Interviewer: This site mixes exposed backbone, small hydrophobic patches and charges of both signs, so an antibody must replace water around polar groups while fitting the nonpolar ones. The target is an NAD-binding protein from Halorientalis, possibly just one domain.

Target sequence: MTLVKKGRPSLGCSGDSPTVVVVGRRAAKALAVHLDETTTVRYASSDQQLVRQATNAGLDAGCVDETDAGSLCPVTEHADAAVVVFDSNRSTLLTAQLLRVCCNVEDVFATVTEPAHVDAFEGTGIRLLDTQSWLAGIVREELALSAVDA

Starting Fv, numbered sequentially along each chain: VH: QVQLVQSGAEVRKPGASVTVSCKTSGYGAHKRSIVWVRQAPGQGLEWMGVIDQRDGKTYFAQKFKGRVTLTRDTSTSTVFMELSSLRSDDTAIYYCARLQWLAYLSKPTYVFAFWGQGTLVTVSS VL: DIVMTQSPLSLPVTPGEAASISCRSSQSLVNDKGDNYLDWYLQKPGQSPQLLIYLASERATGVPHRFSGSGSGTEFTLKISRVEAEDVGVYYCMQSLEGYTFGQGTKVEIK

Structure prediction before any mutation:
């Protein structure tokens, strides 16, 4: 039985829902807002304005240096997963590797926007999310439904 | 758009019990910890306890152990605070507040970020 | 339990004047990483409390820069560089290291 002597409420997050840290800028914030409907989410960014907007809206959020493990790892405390969302695959790879390797986050997801850089993620254990391919698939489904004369 | 809405004023006699509800809405309302704080007339703030809505675990200020019960209904995002064996010095405004995780320069903490409107409980013979 | 002591308990001020509120804890509020778990709340007349400062020195979102917090360990200070009429209310420090404990409050009034 663990005594409660931490610098915050002792009741930490527990239960069946995963705790997910979403790291990035505006797109990451938008994703964090959506995920917060059904999961426990923390939004982390180096953009202070975006962090302030998130906290004003009631999202759990913090300001970090996305390129520094010392800054990232504290916000991943008790997190089950992380999602990294940047416009650049290079920035995404760097931050995702810090989370996976230095912070020992069990599941790290990364969004990718450029096919040419996907090979850099091989062997890292980082799970890639090809958001453009998913969007294209959704659009194709909608076009197929429109072709059905109802 | 986070809101905490508390039940209305209550009047009780010494020895009775009272229950105050706190309904939360907004981002992750059913997944946040709720603290209870009271304020006697003309007096300061006094923390009573906390409940984690996810698993129902509670922690109480020593003064209130044995008299305060915190429960939750996750389907309605509502927390209930019951205070038993009421005394006249339990007359106070009872507030609920929602914890929010914040981090600054990698220093995480939890703060009482959003507060209910308060519920007056009057204990008189 | 950690005891929090504020001084003064009443602080009448002239608008534009600086104000200083002290908060002392019975034991150090520093965690094992060097963070000071001391927050400040303001309760304006007829309102619920609102967060002002967290981690001893960090302003909550929307809090004017005339508010500043400082201190470490057992001694903490909240300063208002130029008091405005809207700053009237009761200021509470609160420790969050082991459970939660508020100070007695400092009532700031315009004289």
């Amino acid at each position: 039985m663990t005594l409660v002597k931490k610098g915050r409420p002792s009741l930490g997050c527990s239960g069946d829902s995963p705790t997910v840290v979403v790291v990035g800028r505006r797109a990451a914030k938008a994703l964090a807002v959506h995920l917060d409907e059904t999961t426990t989410v923390r939004y982390a960014s180096s953009d202070q304005q975006l962090v302030r907007q998130a906290t004003n809206a009631g999202l759990d959020a913090g300001c970090v240096d996305e390129t520094d493990a010392g800054s990232l790892c504290p916000v991943t405390e008790h997190a089950d997963a992380a999602v990294v969302v940047f416009d650049s695959n290079r920035s995404t790879l760097l931050t995702a590797q810090l989370l996976r390797v230095c912070c020992n986050v069990e599941d790290v997801f990364a969004t990718v926007t450029e096919p040419a850089h996907v090979d850099a993620f091989e062997g890292t254990g980082i799970r890639l999310l090809d958001t453009q391919s998913w969007l294209a698939g959704i659009v194709r489904e909608e076009l197929a439904l429109s072709a059905v004369d109802a | 758009q986070v809101q905490l809405v508390q039940s209305g004023a209550e009047v009780r006699k010494p020895g009775a019990s009272v229950t105050v509800s706190c309904k939360t809405s907004g981002y992750g309302a059913h997944k946040r910890s709720i603290v209870w704080v009271r304020q006697a007339p003309g007096q300061g703030l006094e923390w009573m306890g906390v409940i984690d809505q996810r698993d129902g675990k509670t922690y109480f200020a020593q003064k209130f152990k044995g008299r305060v019960t915190l429960t939750r209904d996750t389907s309605t995002s509502t927390v209930f605070m019951e205070l038993s064996s009421l005394r006249s010095d339990d007359t106070a405004i009872y507030y609920c507040a929602r914890l929010q995780w914040l981090a600054y320069l990698s220093k995480p903490t939890y703060v009482f970020a959003f507060w209910g409107q308060g519920t007056l409980v009057t204990v008189s013979s | 339990d950690i005891v929090m002591t504020q001084s003064p308990l009443s602080l009448p001020v002239t608008p534009g004047e600086a104000a200083s509120i002290s908060c002392r804890s019975s034991q150090s509020l520093v965690n094992d990483k060097g963070d000071n778990y001391l927050d400040w709340y303001l309760q304006k007349p007829g309102q619920s409390p609102q967060l002002l400062i967290y981690l001893a020195s960090e302003r909550a979102t929307g809090v004017p820069h005339r508010f500043s917090g400082s201190g470490s360990g057992t001694e903490f200070t909240l300063k208002i560089s130029r008091v405005e009429a809207e700053d009237v209310g009761v200021y509470y420090c609160m420790q969050s290291l082991e459970g939660y404990t508020f100070g007695q409050g400092t009532k700031v009034e315009i004289k």

What is our evidence?

Designer: Every structure and binding outcome here is computed, not measured. Each step is compared with the parent, the best design so far.

Interviewer: The first step changes heavy glycine 28 to serine, arginine 32 to leucine and lysine 57 to aspartate. Which way does binding move?

Designer: Downward, by prediction. Ser28 in CDR-H1 adds a hydrogen bond to target Asp36, and Asp57 in CDR-H2 makes one to target Ser10. But heavy Leu32 gives up arginine's salt bridges to target Asp36 and Asp60. That may be the cost, though no edit is isolated.

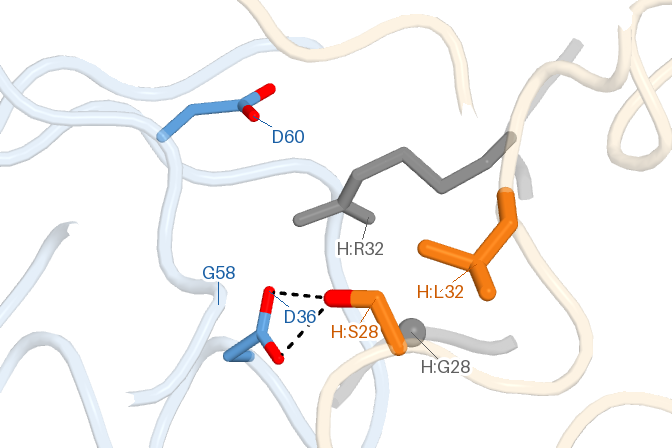
Heavy arginine 32 to leucine and glycine 28 to serine near target Asp36, Gly58 and Asp60, with old side chains gray, new ones orange and target residues blue. In every panel, a dashed line is a polar contact in that particular model; the text goes by what most predictions agree on, which may be fewer bonds.

Interviewer: Should heavy leucine 102 to isoleucine and leucine 105 to methionine, with light threonine 61 to serine, go into affinity maturation?

Designer: They are optional; predicted binding hardly changes, so the parent stays. In CDR-H3, Ile102 loosens its contact with target Thr55, while Met105 keeps the backbone bond to target Cys63, which needs no particular side chain. Ser61 in CDR-L2 still meets target Arg52 and adds a hydrogen bond to Asn56.

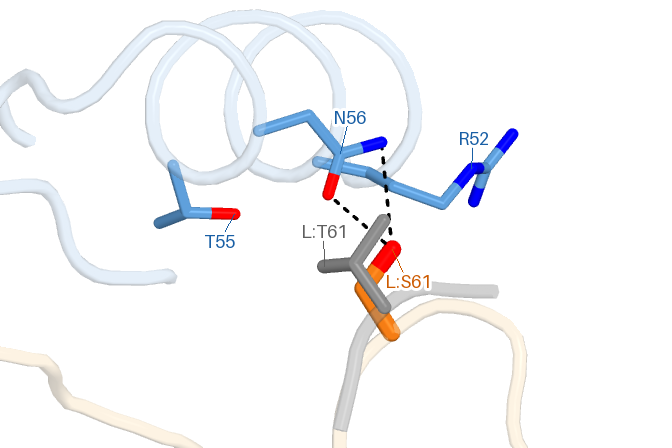
Light threonine 61 to serine, with target Arg52, Thr55 and Asn56.

Interviewer: Is light serine 96 to asparagine an improvement?

Designer: No, it is predicted to be roughly equal and is left out. This CDR-L3 serine only grazes target Lys6, Gly7 and Arg8, and asparagine only grazes Gly7.

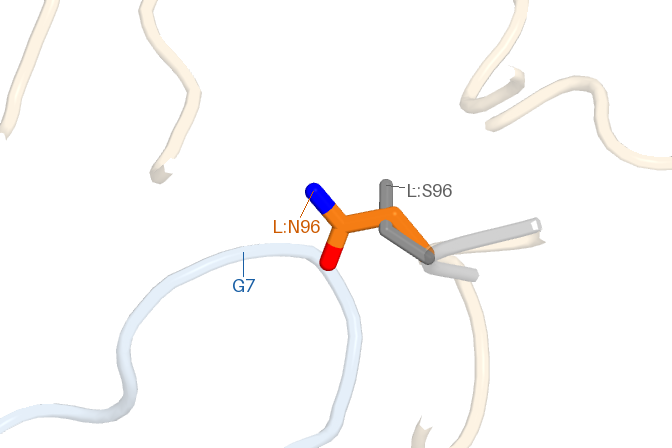
Light serine 96 to asparagine, with target Gly7.

Interviewer: How would you classify heavy glycine 28 to histidine, arginine 54 to glutamine and lysine 57 to aspartate?

Designer: Strongly detrimental in the prediction. The parent's Gly28 backbone bonds to target Asp36, and its CDR-H2 Arg54 to target Thr40 and the Ser17 backbone. The variant has no reliable modelled placement, so contacts cannot identify the cause.

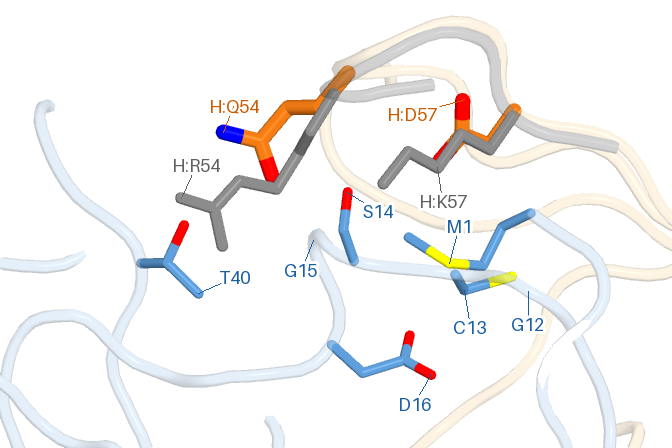
Heavy arginine 54 to glutamine and lysine 57 to aspartate, with target residues including Ser14, Asp16 and Thr40.

Interviewer: Which way does light serine 96 to arginine take binding?

Designer: Modelled binding deteriorates. Arg96 gains backbone bonds to target Lys6 and Gly7, but heavy Gln100 and Trp101 lose bonds to the backbone of target Thr55 and Ala61. Perhaps accommodating a long cation near target Lys6 and Arg8 disturbs CDR-H3.

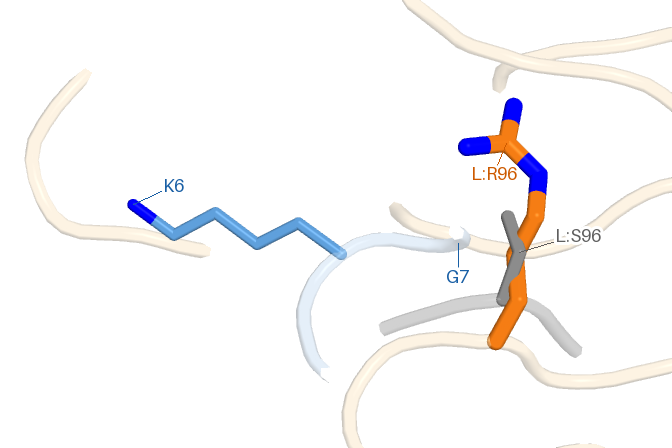
Light serine 96 to arginine, with target Lys6 and Gly7.

Interviewer: Does heavy serine 106 to glycine belong in the maturation round?

Designer: Yes; it is predicted to boost binding and becomes the parent. Serine rests against target Ser71 and Pro74. Glycine instead pairs its backbone with target Cys63, although heavy Ala103 loses its bond to target Ala61. Glycine's small size and flexibility may let CDR-H3 settle along this strand.

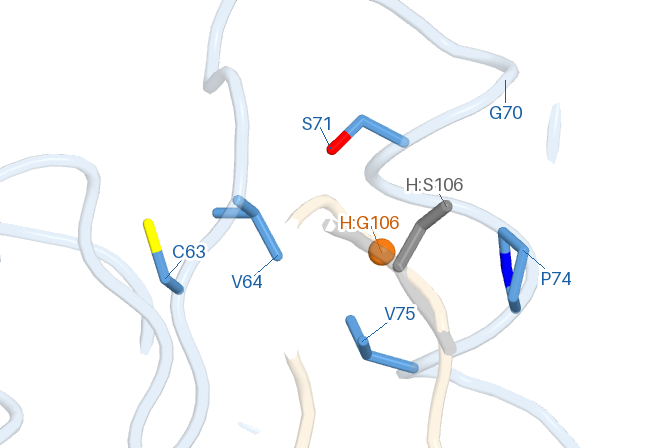
Heavy serine 106 to glycine, with target residues including Cys63, Ser71 and Pro74.

Interviewer: Do heavy leucine 99 to threonine and glutamine 100 to arginine improve on that parent?

Designer: No, they are a large predicted step backward. In the parent's CDR-H3, Leu99 brushes target Pro9, and Gln100 bonds to the backbone of target Thr55 and Leu59. Arginine may be too long there, but the variant's docking is too uncertain to tell.

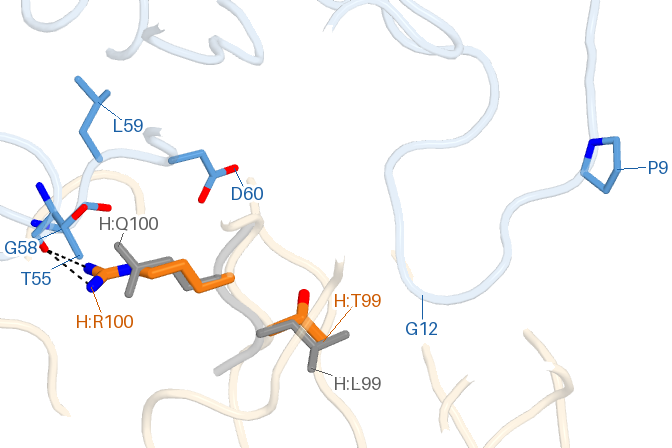
Heavy glutamine 100 to arginine and leucine 99 to threonine, with target residues including Pro9, Thr55 and Leu59.

Interviewer: On this parent, is light serine 96 to arginine enhancing, neutral or detrimental?

Designer: Detrimental, the prediction says. Serine already has a backbone bond to target Gly7. Arginine adds bonds to the Lys6 backbone, while heavy Arg54 loses target Thr40. Again, local gains accompany a loss elsewhere.

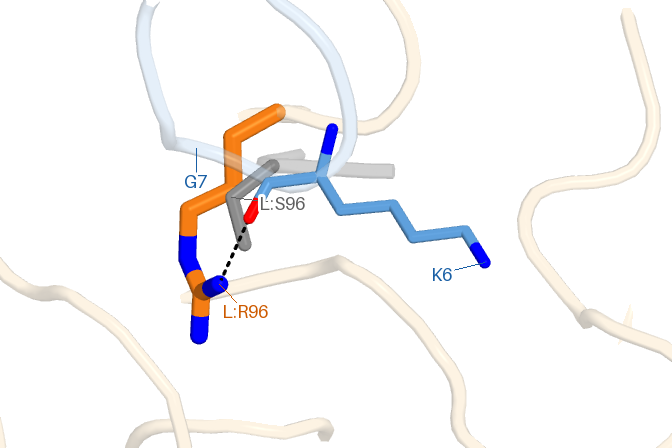
Light serine 96 to arginine, beside target Lys6 and Gly7.

Interviewer: Where does binding go with heavy tyrosine 27 to leucine, arginine 32 to aspartate and leucine 102 to valine?

Designer: Upward, by prediction, and all three carry forward. Leu27 in CDR-H1 keeps tyrosine's contacts with target Ala57 and Gly58, trading Val33 for Asp36 and Leu59. Heavy Val102 only skims target Thr55. Heavy Asp32 replaces salt bridges with a like charge near target Asp60, though heavy Arg98 now pairs with Asp60 and may compensate. The gain belongs to the set.

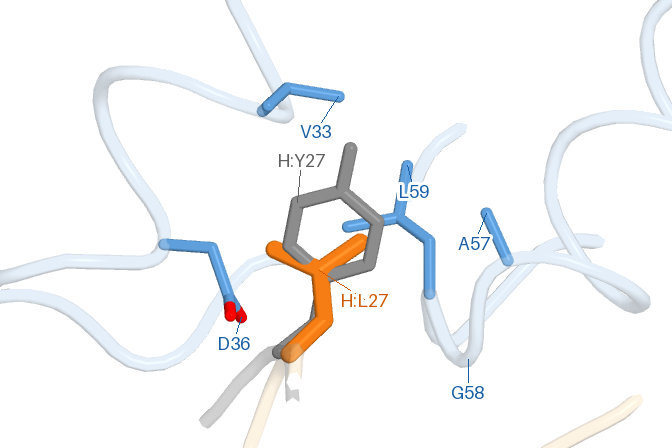
Heavy tyrosine 27 to leucine, with target Val33, Asp36, Ala57, Gly58 and Leu59.

Interviewer: Should heavy arginine 54 to lysine go forward?

Designer: It is optional, with binding computed to be about the same, so arginine stays. Either long, positive side chain donates a hydrogen bond to target Thr40.

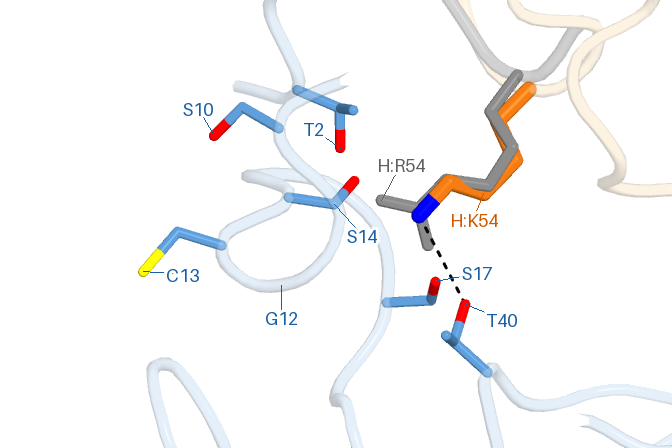
Heavy arginine 54 to lysine, with target residues including Ser14, Ser17 and Thr40.

Interviewer: Are heavy aspartate 32 to arginine and glutamine 100 to asparagine an improvement?

Designer: Yes, a predicted improvement, giving a new parent. Arg32 restores the salt bridges to target Asp36 and Asp60 and bonds to the Gly58 backbone, while heavy Arg98 releases Asp60. The shorter Asn100 leaves target Thr55, keeps the Leu59 backbone, and adds bonds to Gly58 and Asp60. Both plausibly suit this acidic patch, but their contributions cannot be separated.

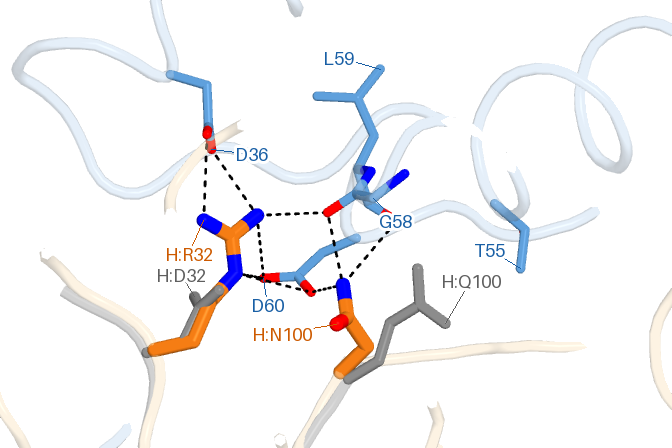
Heavy glutamine 100 to asparagine and aspartate 32 to arginine, with target residues including Asp36, Gly58 and Asp60.

Interviewer: How do you classify heavy glycine 28 to lysine?

Designer: As severely detrimental to predicted affinity. Glycine now just brushes target Asp36. Lysine forms a salt bridge there, but heavy Lys31 loses its own, and heavy His30 loses the backbone of target Glu37. The new side chain seems to displace its neighbours.

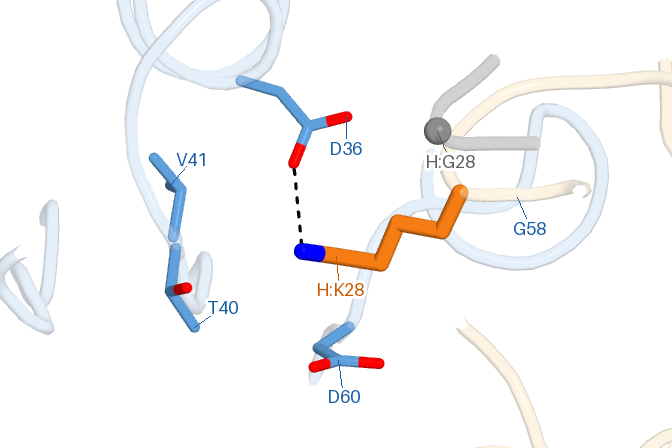
Heavy glycine 28 to lysine, with target residues including Asp36 and Asp60.

Interviewer: Which direction for heavy arginine 32 to valine with glycine 106 to leucine?

Designer: Sharply downward in the model. Val32 abandons both target aspartates. Leu106 presses against target Gly70 and Ser71, which glycine only skirts. The antibody shifts, and heavy Trp101 loses its backbone bond to target Ala61. Lost charge, added bulk or both could be responsible.

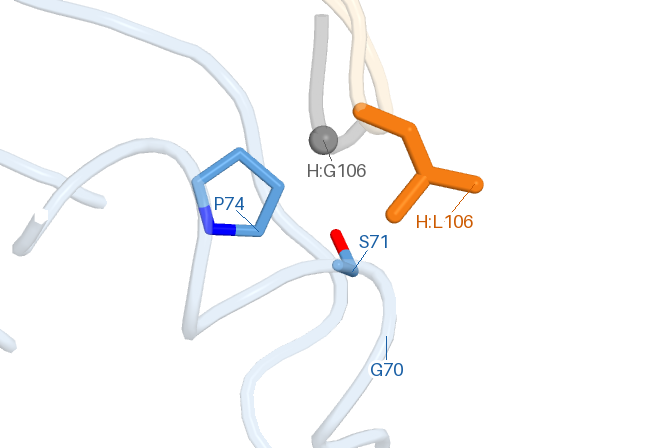
Heavy glycine 106 to leucine, with target Gly70, Ser71 and Pro74.

Interviewer: Should heavy leucine 27 to arginine and asparagine 100 to threonine, with light tyrosine 100 to histidine, enter maturation?

Designer: No; they are expected to undermine binding badly. Heavy Arg27 bonds to the backbone of target Val33 but brings charge onto a largely nonpolar patch. Heavy Thr100 loses asparagine's hydrogen bonds, and His100 in CDR-L3 loses tyrosine's bond to the backbone of target Gly7. Any of these might contribute.

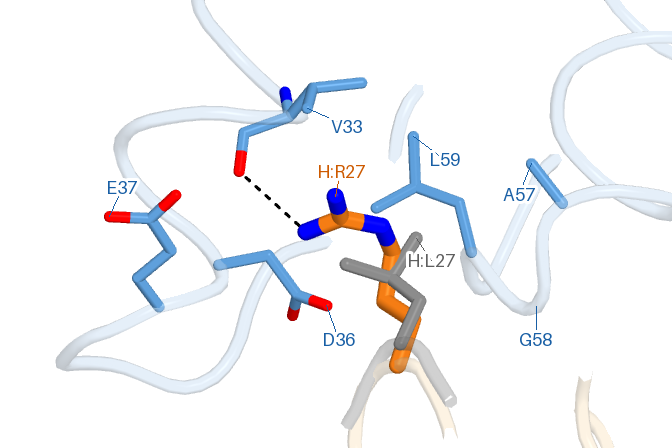
Heavy leucine 27 to arginine, with target residues including Val33, Ala57 and Leu59.

Interviewer: Which design is best overall?

Designer: The current parent, predicted to bind far better than the start, with a confidently modelled interface. It carries heavy tyrosine 27 to leucine, glutamine 100 to asparagine, leucine 102 to valine and serine 106 to glycine, with Arg32 restored.

Its sequence: VH: QVQLVQSGAEVRKPGASVTVSCKTSGLGAHKRSIVWVRQAPGQGLEWMGVIDQRDGKTYFAQKFKGRVTLTRDTSTSTVFMELSSLRSDDTAIYYCARLNWVAYLGKPTYVFAFWGQGTLVTVSS VL: DIVMTQSPLSLPVTPGEAASISCRSSQSLVNDKGDNYLDWYLQKPGQSPQLLIYLASERATGVPHRFSGSGSGTEFTLKISRVEAEDVGVYYCMQSLEGYTFGQGTKVEIK

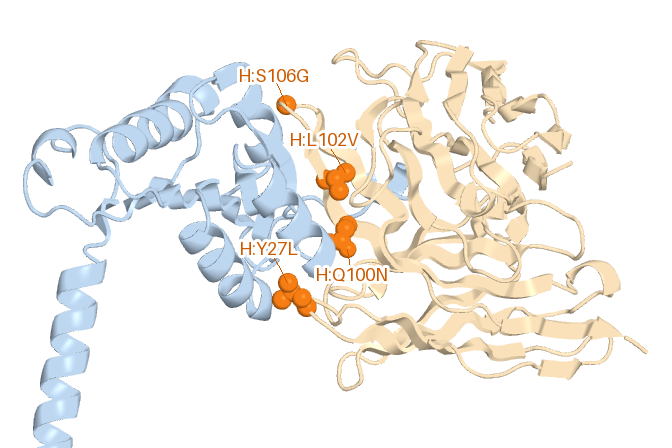
The whole final complex, with the target pale blue, the antibody pale orange and side chains differing from the start as orange spheres.

Interviewer: What does this target want from a binder?

Designer: The predictions favor a CDR-H3 that pairs backbones with target Ala61 and Cys63, with heavy Trp101 against target Arg42 and Val75 and glycine at heavy 106. Target Asp36 and Asp60 are met by positive heavy Lys31 and Arg32 and the short amide of heavy Asn100, although one improved design lacks Arg32. Heavy Leu27 covers target Val33, Ala57 and Leu59, and either arginine or lysine serves at heavy 54.

The predictions disfavor lysine at heavy 28 and arginine at light 96. From combined edits only, they also caution against other replacements for heavy Gly28, hydrophobic residues at heavy 32, bulk at heavy 106, and arginine or threonine at heavy 100. A new contact has to be weighed against those it displaces.